Target, large ribosomal subunit protein bL21 from unclassified Chloroflexota (possibly one domain): MYAIVESGGKQYKAVPGTTIEVDRLLIEEGAEINLDRVLLVSDGEEVQVGTPTVDGTTVKATVVEHFKGRKIIVFKYKAKERYRRKQGHRQQYTRLQIDEISVK

Starting antibody Fv: VH: EVHLQQSGPELVKPGASVKMSCKTSGYTFTYYAIHWMKQSHGKSLEWIGGIQPYDGETTYNQKFKVRATLTVGRSSSTAYMDLRSLTSEDSAVYYCVRGKSLKIRIFDVWGAGTTVTVSS VL: DIVLTQSPGSLTVSLGQRATISCRASESVKFGKLSLLHWYQQKPGQSPKLLIYRASNLAFGIPARFNGSGSGTDFALTINPVEADDVATYFCQQSYGEPPTFGGGTKLEIK

The predicted pose of the binder on its target:
């Protein structure tokens, strides 16, 4: 059983008992939250597809921690005749433990 | 009302097997895991294993892995435990319990227990 | 296996007093910032009932006089004030390690 949830314009597969790492949420560690933008839920036999979201469905999760990802090099381009520039960047993330999928 | 109804007490001889049942109601059976616990008299609880009803996936405590088999009847919303090769040390109360999943082991609803007595 | 050691083994208090039960894990039960330590109440002749999950969260329908605290390896369940209905054995349980394990229990009695 799983759901597809949207957070920060990105999609994630939510399976109870697993974790997902979404873009940083401004929510404290240990908080229990609802991921209400559920685009799809599958119980393995039936699939409910949202228009755009599946009504009455939510994914309950717990904030495990916040962390920064590995350092990456970001190249910035200004038209083809200009130089390339390197910047260090570490994306901030929130790890969520998926607790349950609640279907109305 | 979430409810887990367990089968009645069992009196068996050493070397026998017992199969006990746990009928669930008040929630969608396939959305939660069923776990099994052993409580010997005067002792704490031991986790035996868990099963995810939708796909039948199981996980077991290594102490019980060769003697316990967990199954489900999805159409009847019932979980089963078959415990084999019983000894007097298997005399205990056995609980079925609801957990959020096979991995999230917070046990929020408990059955009343099935008493198993192994005597010669 | 992670061993949970509860103390005391039994506890007798007067009605209206505070009771404190401790649980110590042989290794950390912390997953990120979450402490995966839970508390159950087992009244005589009954099955266990979930009281506290993830160290400090009250389960559904549990009165606020039950309070959980601690993190990592050292945890406590506090009952304040103690009422007659609280006569039971209390267990801690960890869900960090494989297998999940329970403490030995603490009997609470009212004098």
């Amino acid at each position: 059983m799983y759901a597809i949830v949207e957070s920060g314009g990105k999609q994630y597969k939510a399976v109870p008992g697993t974790t997902i790492e979404v873009d940083r949420l401004l929510i404290e560690e240990g908080a229990e939250i609802n991921l209400d933008r559920v685009l799809l839920v599958s119980d393995g036999e039936e699939v409910q597809v949202g228009t755009p979201t599946v009504d009455g469905t939510t994914v309950k999760a717990t904030v495990v921690e916040h962390f920064k990802g590995r350092k990456i090099i970001v190249f910035k381009y200004k038209a083809k005749e200009r130089y390339r520039r390197k910047q260090g960047h570490r994306q901030q993330y929130t790890r969520l433990q998926i607790d349950e999928i609640s279907v109305k | 009302e979430v409810h887990l109804q367990q089968s009645g007490p069992e009196l068996v001889k050493p070397g026998a097997s017992v199969k006990m049942s746990c009928k669930t109601s008040g929630y969608t059976f396939t959305y939660y895991a069923i776990h099994w616990m052993k409580q010997s008299h005067g002792k704490s609880l031991e986790w035996i294993g868990g099963i995810q009803p939708y796909d039948g996936e199981t996980t077991y405590n290594q102490k019980f892995k060769v003697r316990a088999t967990l199954t489900v009847g999805r159409s009847s919303s019932t979980a089963y435990m078959d415990l084999r090769s019983l000894t007097s040390e298997d005399s205990a109360v056995y609980y079925c319990v609801r957990g959020k999943s096979l991995k999230i082991r917070i046990f929020d609803v408990w059955g009343a227990g099935t008493t198993v007595t192994v005597s010669s | 296996d992670i061993v949970l050691t509860q103390s005391p083994g039994s506890l007798t208090v007067s009605l209206g007093q505070r009771a404190t039960i401790s649980c110590r894990a042989s290794e950390s039960v912390k997953f990120g910032k979450l402490s995966l330590l839970h508390w159950y109440q087992q009244k005589p002749g009954q099955s266990p009932k979930l009281l506290i999950y993830r160290a400090s969260n009250l389960a559904f329908g549990i009165p606020a006089r039950f309070n959980g605290s601690g993190s990592g390896t050292d945890f406590a369940l506090t009952i304040n004030p103690v009422e007659a209905d609280d006569v039971a054995t209390y267990f801690c349980q960890q869900s960090y390690g494989e297998p999940p394990t329970f403490g030995g229990g603490t009997k609470l009695e009212i004098k």

The site combined strand residues, including T62, V64, Q97, D99 and E100, with loop residues such as M1, P16 and D43. Much of it was acidic. Target residues carry no prefix, while H: and L: mark the antibody's heavy and light chains, each numbered sequentially. Nothing here was made or assayed, so all structures and binding effects are predictions. Each step modified the incumbent, the best design up to that point.

## Step 1: H:K103V + L:G32R

H:K103 in CDR-H3 grazed G17, and L:G32 in CDR-L1 grazed V64 and E65. Predicted affinity fell sharply, leaving no reliable pose. Such light contacts hardly explain this, though the glycine may have permitted a necessary loop shape.

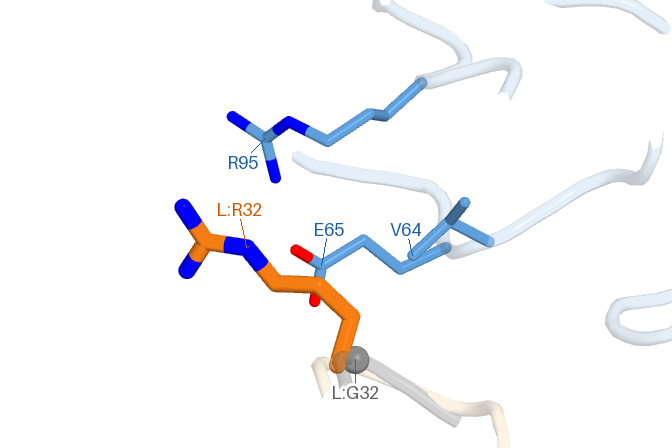
L:G32R laid onto the incumbent's pose near V64, E65 and R95, with the old side chain gray, the new one orange and target residues blue. Only one of the repeated predictions is pictured each time, with dashes for its possible hydrogen bonds; some don't hold up in repeat predictions, and the text doesn't count them.

## Step 2: H:Y54K + L:F31I

H:Y54 in CDR-H2 lay against D43 and G44, and L:F31 in CDR-L1 against T19 and V64. The predicted effect was strongly negative. The complex could not be modelled confidently, perhaps because two broad aromatic surfaces had disappeared together.

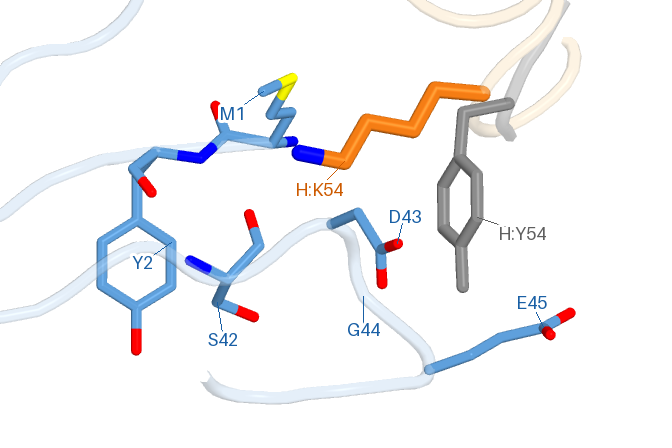
H:Y54K laid onto the incumbent's pose near M1, D43 and G44.

## Step 3: H:Y31F + L:F31Y + L:L36N

H:Y31 in CDR-H1 contacted M1, D43 and V103. L:F31 touched T19 and V64, while L:L36 had no stable contact. Predicted affinity rose, and all three substitutions entered the incumbent.

H:F31 added I101 to its neighbors, L:Y31 kept only V64, and L:N36 remained uninvolved. Dropping a hydroxyl plausibly suited the largely hydrophobic patch around H:F31, but no substitution was assessed alone.

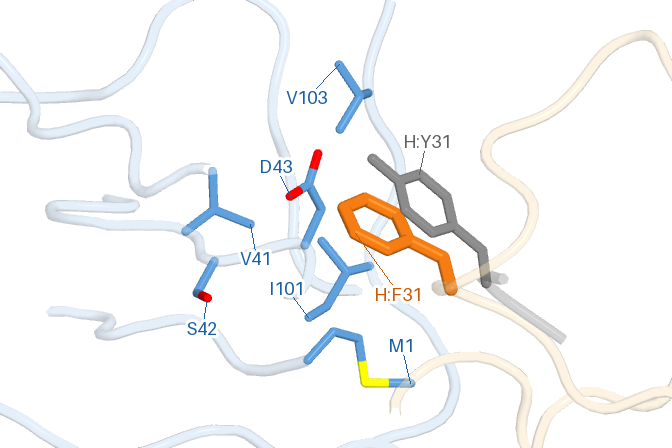
H:Y31F beside M1, D43, I101 and V103.

## Step 4: H:T30W + H:S101I + L:Y31R

H:T30 in CDR-H1 hydrogen-bonded to the D43 backbone, H:S101 in CDR-H3 rested on P16, and L:Y31 covered V64. This combination had a large negative predicted effect and gave no dependable pose. Crowding at two small positions, or a charge beside hydrophobic V64, could have been responsible.

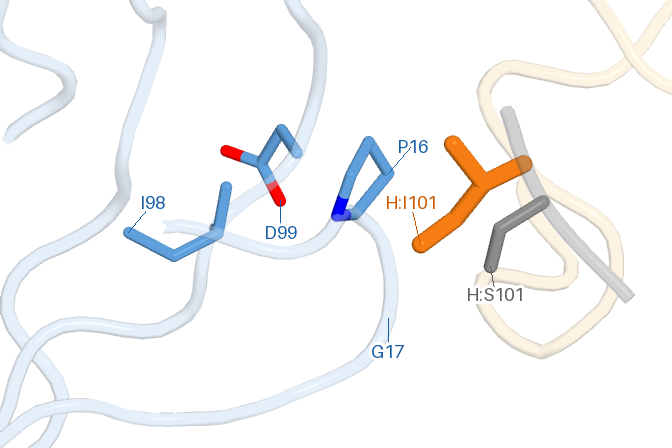
H:S101I near P16, G17 and D99.

## Step 5: H:Y32D + L:Y53F

Both tyrosines packed against and hydrogen-bonded to a glutamate: H:Y32 in CDR-H1 to E100, and framework residue L:Y53 to E32. Predicted affinity fell steeply, with no convincing pose. Aspartate may have repelled E100, and phenylalanine lacked the hydroxyl to bond with E32.

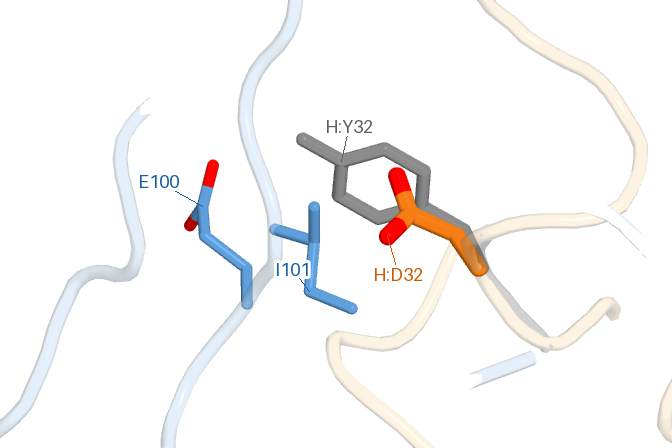
H:Y32D laid onto the incumbent's pose beside E100 and I101.

## Step 6: H:Y54H + L:Y31I

H:Y54 touched M1, D43 and G44, while L:Y31 lay on V64. The predicted effect was heavily negative, and the binding mode was uncertain. Histidine's smaller ring may have covered too little surface, or isoleucine, also present in step 2, may have replaced a ring poorly.

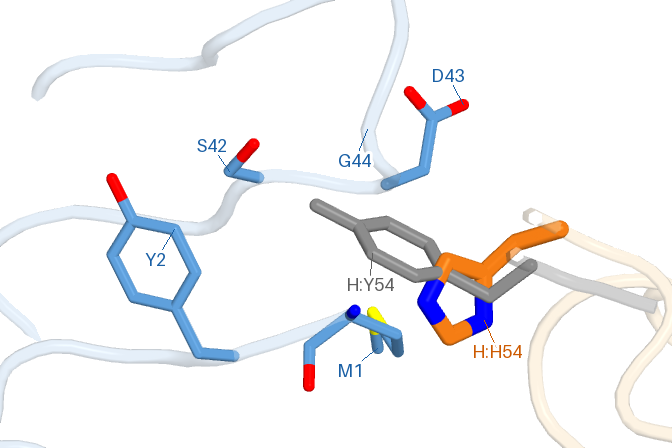
H:Y54H near M1, D43 and G44.

## Step 7: H:F31L + H:I104T

H:F31 spanned M1, D43, I101 and V103, and H:I104 in CDR-H3 met G17, Q97 and D99. Predicted affinity fell. H:L31 reached only M1, H:T104 merely brushed its neighbors, and L:R54 lost its hydrogen bond to Q97. Both smaller side chains apparently left the interface underfilled.

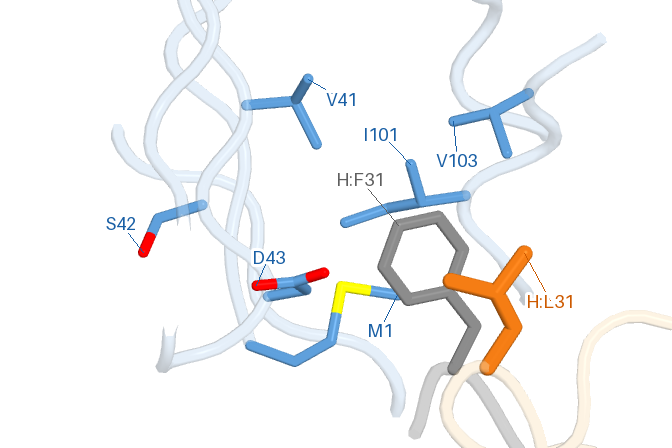
H:F31L near M1, D43, I101 and V103.

## Step 8: H:Y32D + L:Y53L

The incumbent's tyrosines still engaged E100 and E32, respectively. A strongly negative predicted effect followed, without a trustworthy pose. The aspartate shared with step 5 again suggested charge repulsion, although both variants also gave up the hydrogen bond to E32.

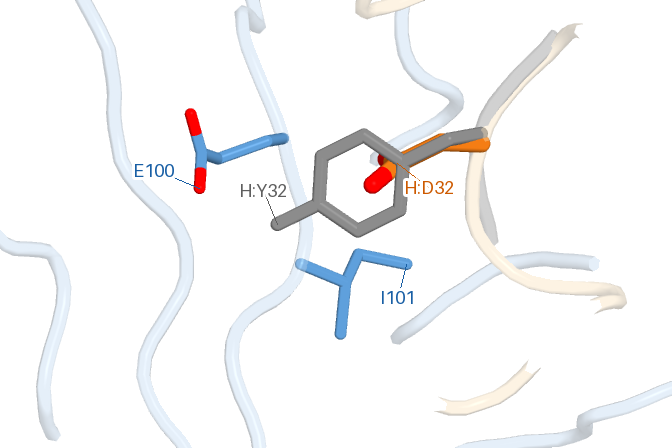
H:Y32D laid onto the incumbent's pose next to E100 and I101.

## Step 9: H:T30E + L:G32M

H:T30 bonded to the D43 backbone, and L:G32 just reached V64. Predicted affinity fell a long way, and no pose was credible. Glutamate would bring a like charge near D43 and remove a hydrogen-bond donor, while methionine may have strained a loop shaped around glycine.

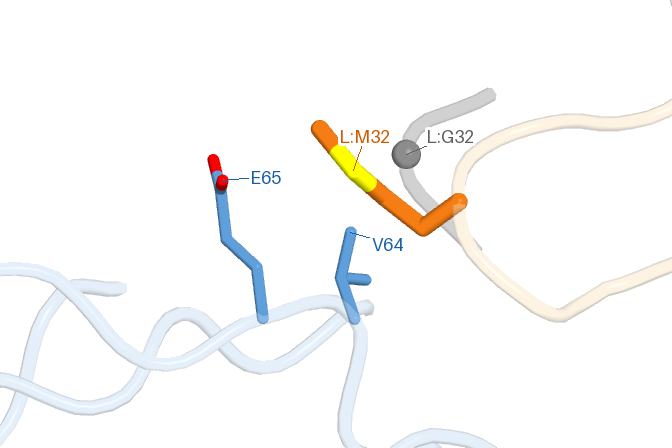
L:G32M beside V64 and E65.

## Step 10: H:Y32F + L:K33G

H:Y32 packed against E100 and hydrogen-bonded to it. L:K33 in CDR-L1 touched E29 and made a backbone-to-backbone hydrogen bond with V64. The predicted effect was positive, making this the incumbent.

H:F32 retained the packing and L:G33 the backbone bond, so the hydroxyl and the lysine side chain were dispensable here. The contacts do not explain the gain, though glycine may have relaxed the loop.

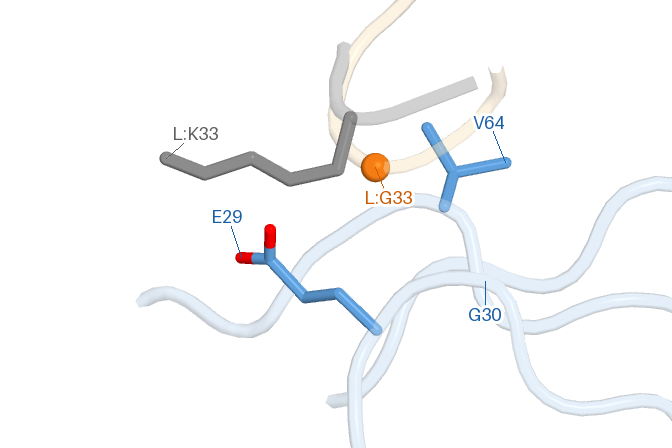
L:K33G near E29, G30 and V64.

## Step 11: H:S101Q + L:Y53M

H:S101 sat against P16, and L:Y53 packed on and bonded to E32. Predicted affinity fell. H:Q101 added contact with G17 and a hydrogen bond to the D99 backbone, and L:N57 bonded to the G30 backbone, but L:M53 scarcely reached E32. Losing the tyrosine may have outweighed these additions.

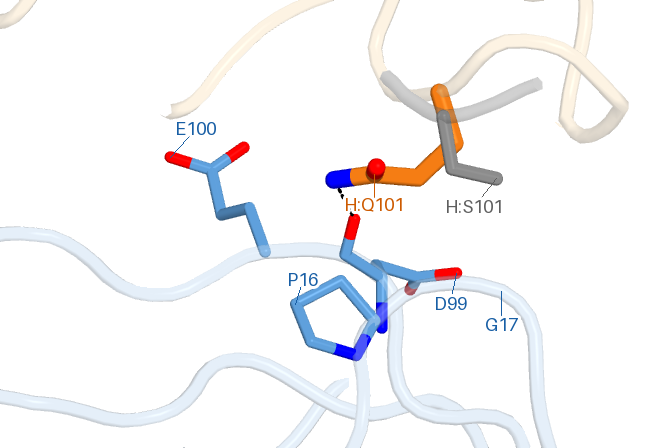
H:S101Q near P16, G17 and D99.

## Step 12: H:Y54D + L:G33K

H:Y54 contacted M1, D43 and G44 and bonded to the M1 backbone, while L:G33 held the backbone bond with V64. For this pair the predicted effect was negative.

H:D54 kept only its M1 interactions, and H:F31 also lost D43. The restored lysine regained E29, L:Y31 reached T19, and H:R74 touched E45 and formed a salt bridge with D43. Aspartate probably suited this acidic loop poorly, though the lysine may share responsibility.

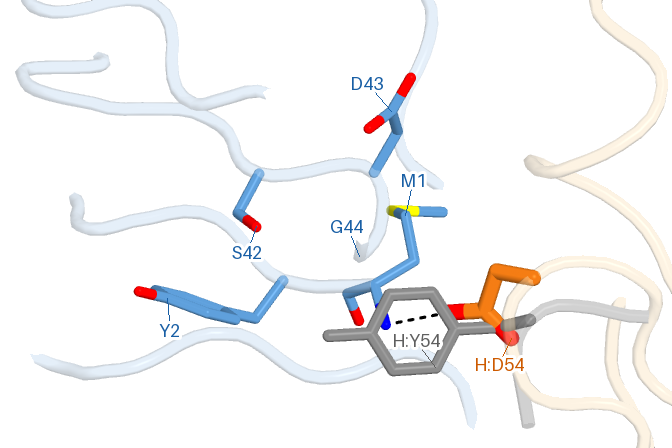
H:Y54D near M1, D43 and G44.

## Step 13: H:I104Q + L:L34V

H:I104 rested on G17 and Q97, and L:L34 in CDR-L1 on T62 and V64. Predicted affinity fell markedly. H:Q104 kept its packing and formed hydrogen bonds to Q97, D99 and the G17 backbone, whereas L:V34 only skimmed the target. Valine was probably too short, and the new bonds may not have repaid the cost of stripping water from glutamine.

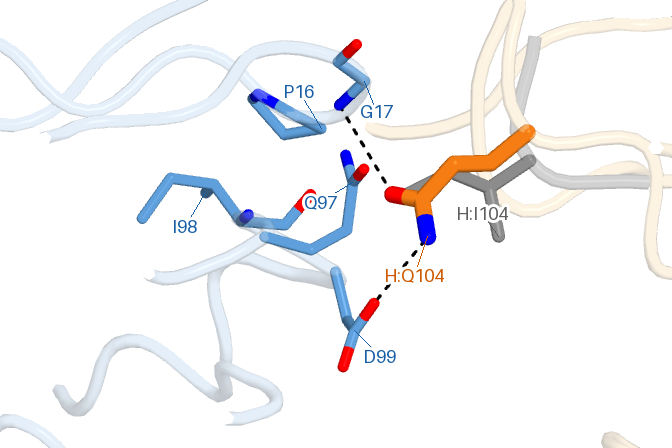
H:I104Q near G17, Q97 and D99.

## Step 14: H:I104L + L:L34I

Again H:I104 began on G17 and Q97, and L:L34 on T62 and V64. Predicted affinity rose, and both substitutions were carried forward. H:L104 packed against D99 instead, while L:I34 kept both partners. The swaps preserved size and hydrophobicity, so altered branching may have improved the fit.

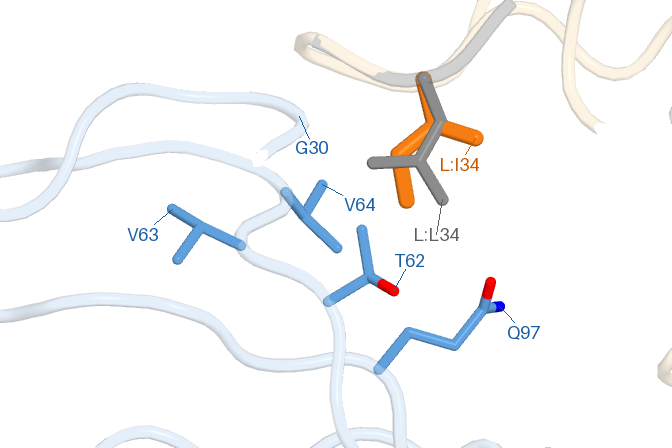
L:L34I beside T62, V63 and V64.

## Step 15: H:S101T + L:Y31E

H:S101 contacted P16, and L:Y31 contacted V64. The predicted effect was strongly negative. H:T101 added G17 and H:L104 reached G17 and Q97, but L:E31 nearly lost V64. H:T30 lost its bond to D43, and L:R54 lost its T62 packing and Q97 bond. Replacing a ring with a charge beside V64 plausibly loosened the wider interface.

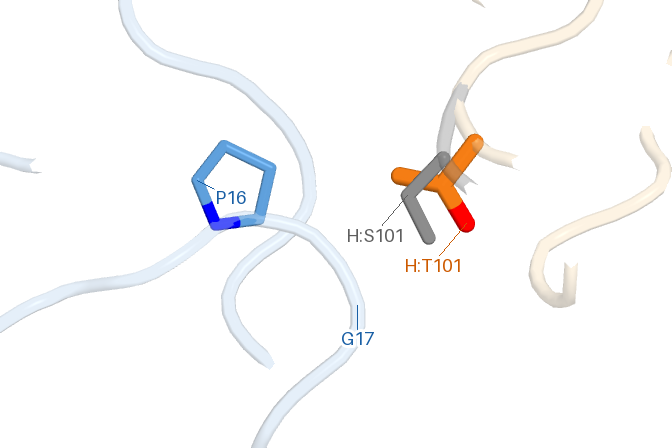
H:S101T beside P16 and G17.

## What the target favored

The best design came from step 14, with a confidently modelled interface and predicted affinity far above the start. It carried H:Y31F + H:Y32F + H:I104L + L:F31Y + L:K33G + L:L34I + L:L36N.

Final sequence: VH: EVHLQQSGPELVKPGASVKMSCKTSGYTFTFFAIHWMKQSHGKSLEWIGGIQPYDGETTYNQKFKVRATLTVGRSSSTAYMDLRSLTSEDSAVYYCVRGKSLKLRIFDVWGAGTTVTVSS VL: DIVLTQSPGSLTVSLGQRATISCRASESVKYGGISNLHWYQQKPGQSPKLLIYRASNLAFGIPARFNGSGSGTDFALTINPVEADDVATYFCQQSYGEPPTFGGGTKLEIK

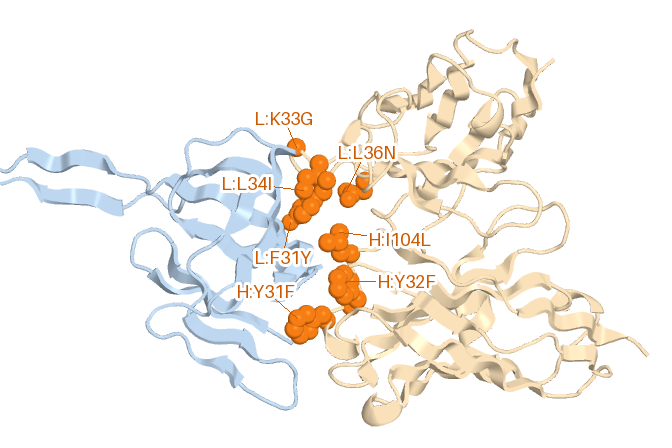
The final complex, with the target pale blue, the binder pale orange and side chains differing from the start as orange spheres.

Because substitutions always came in groups, individual preferences remain inferences. The predictions favored aromatic rings at H:F31 and H:Y54 around M1 and D43, at H:F32 against E100, and at L:Y31 on V64. They also favored leucine-sized hydrophobic side chains at H:L104 by D99 and L:I34 over T62 and V64.

Polar anchors persisted alongside this packing: H:T30 bonded to the D43 backbone, L:Y53 to E32, and L:G33 to the V64 backbone. Salt bridges joined H:K100 to E100, H:R74 to E45, and L:R54 to D99, with L:R54 also bonding to T62 and Q97. These positive residues complemented the acidic site.

The predictions argued against adding acidic residues near D43 or E100, enlarging H:S101 or L:G32, shrinking the hydrophobic contacts, and trading close packing for extra hydrogen bonds.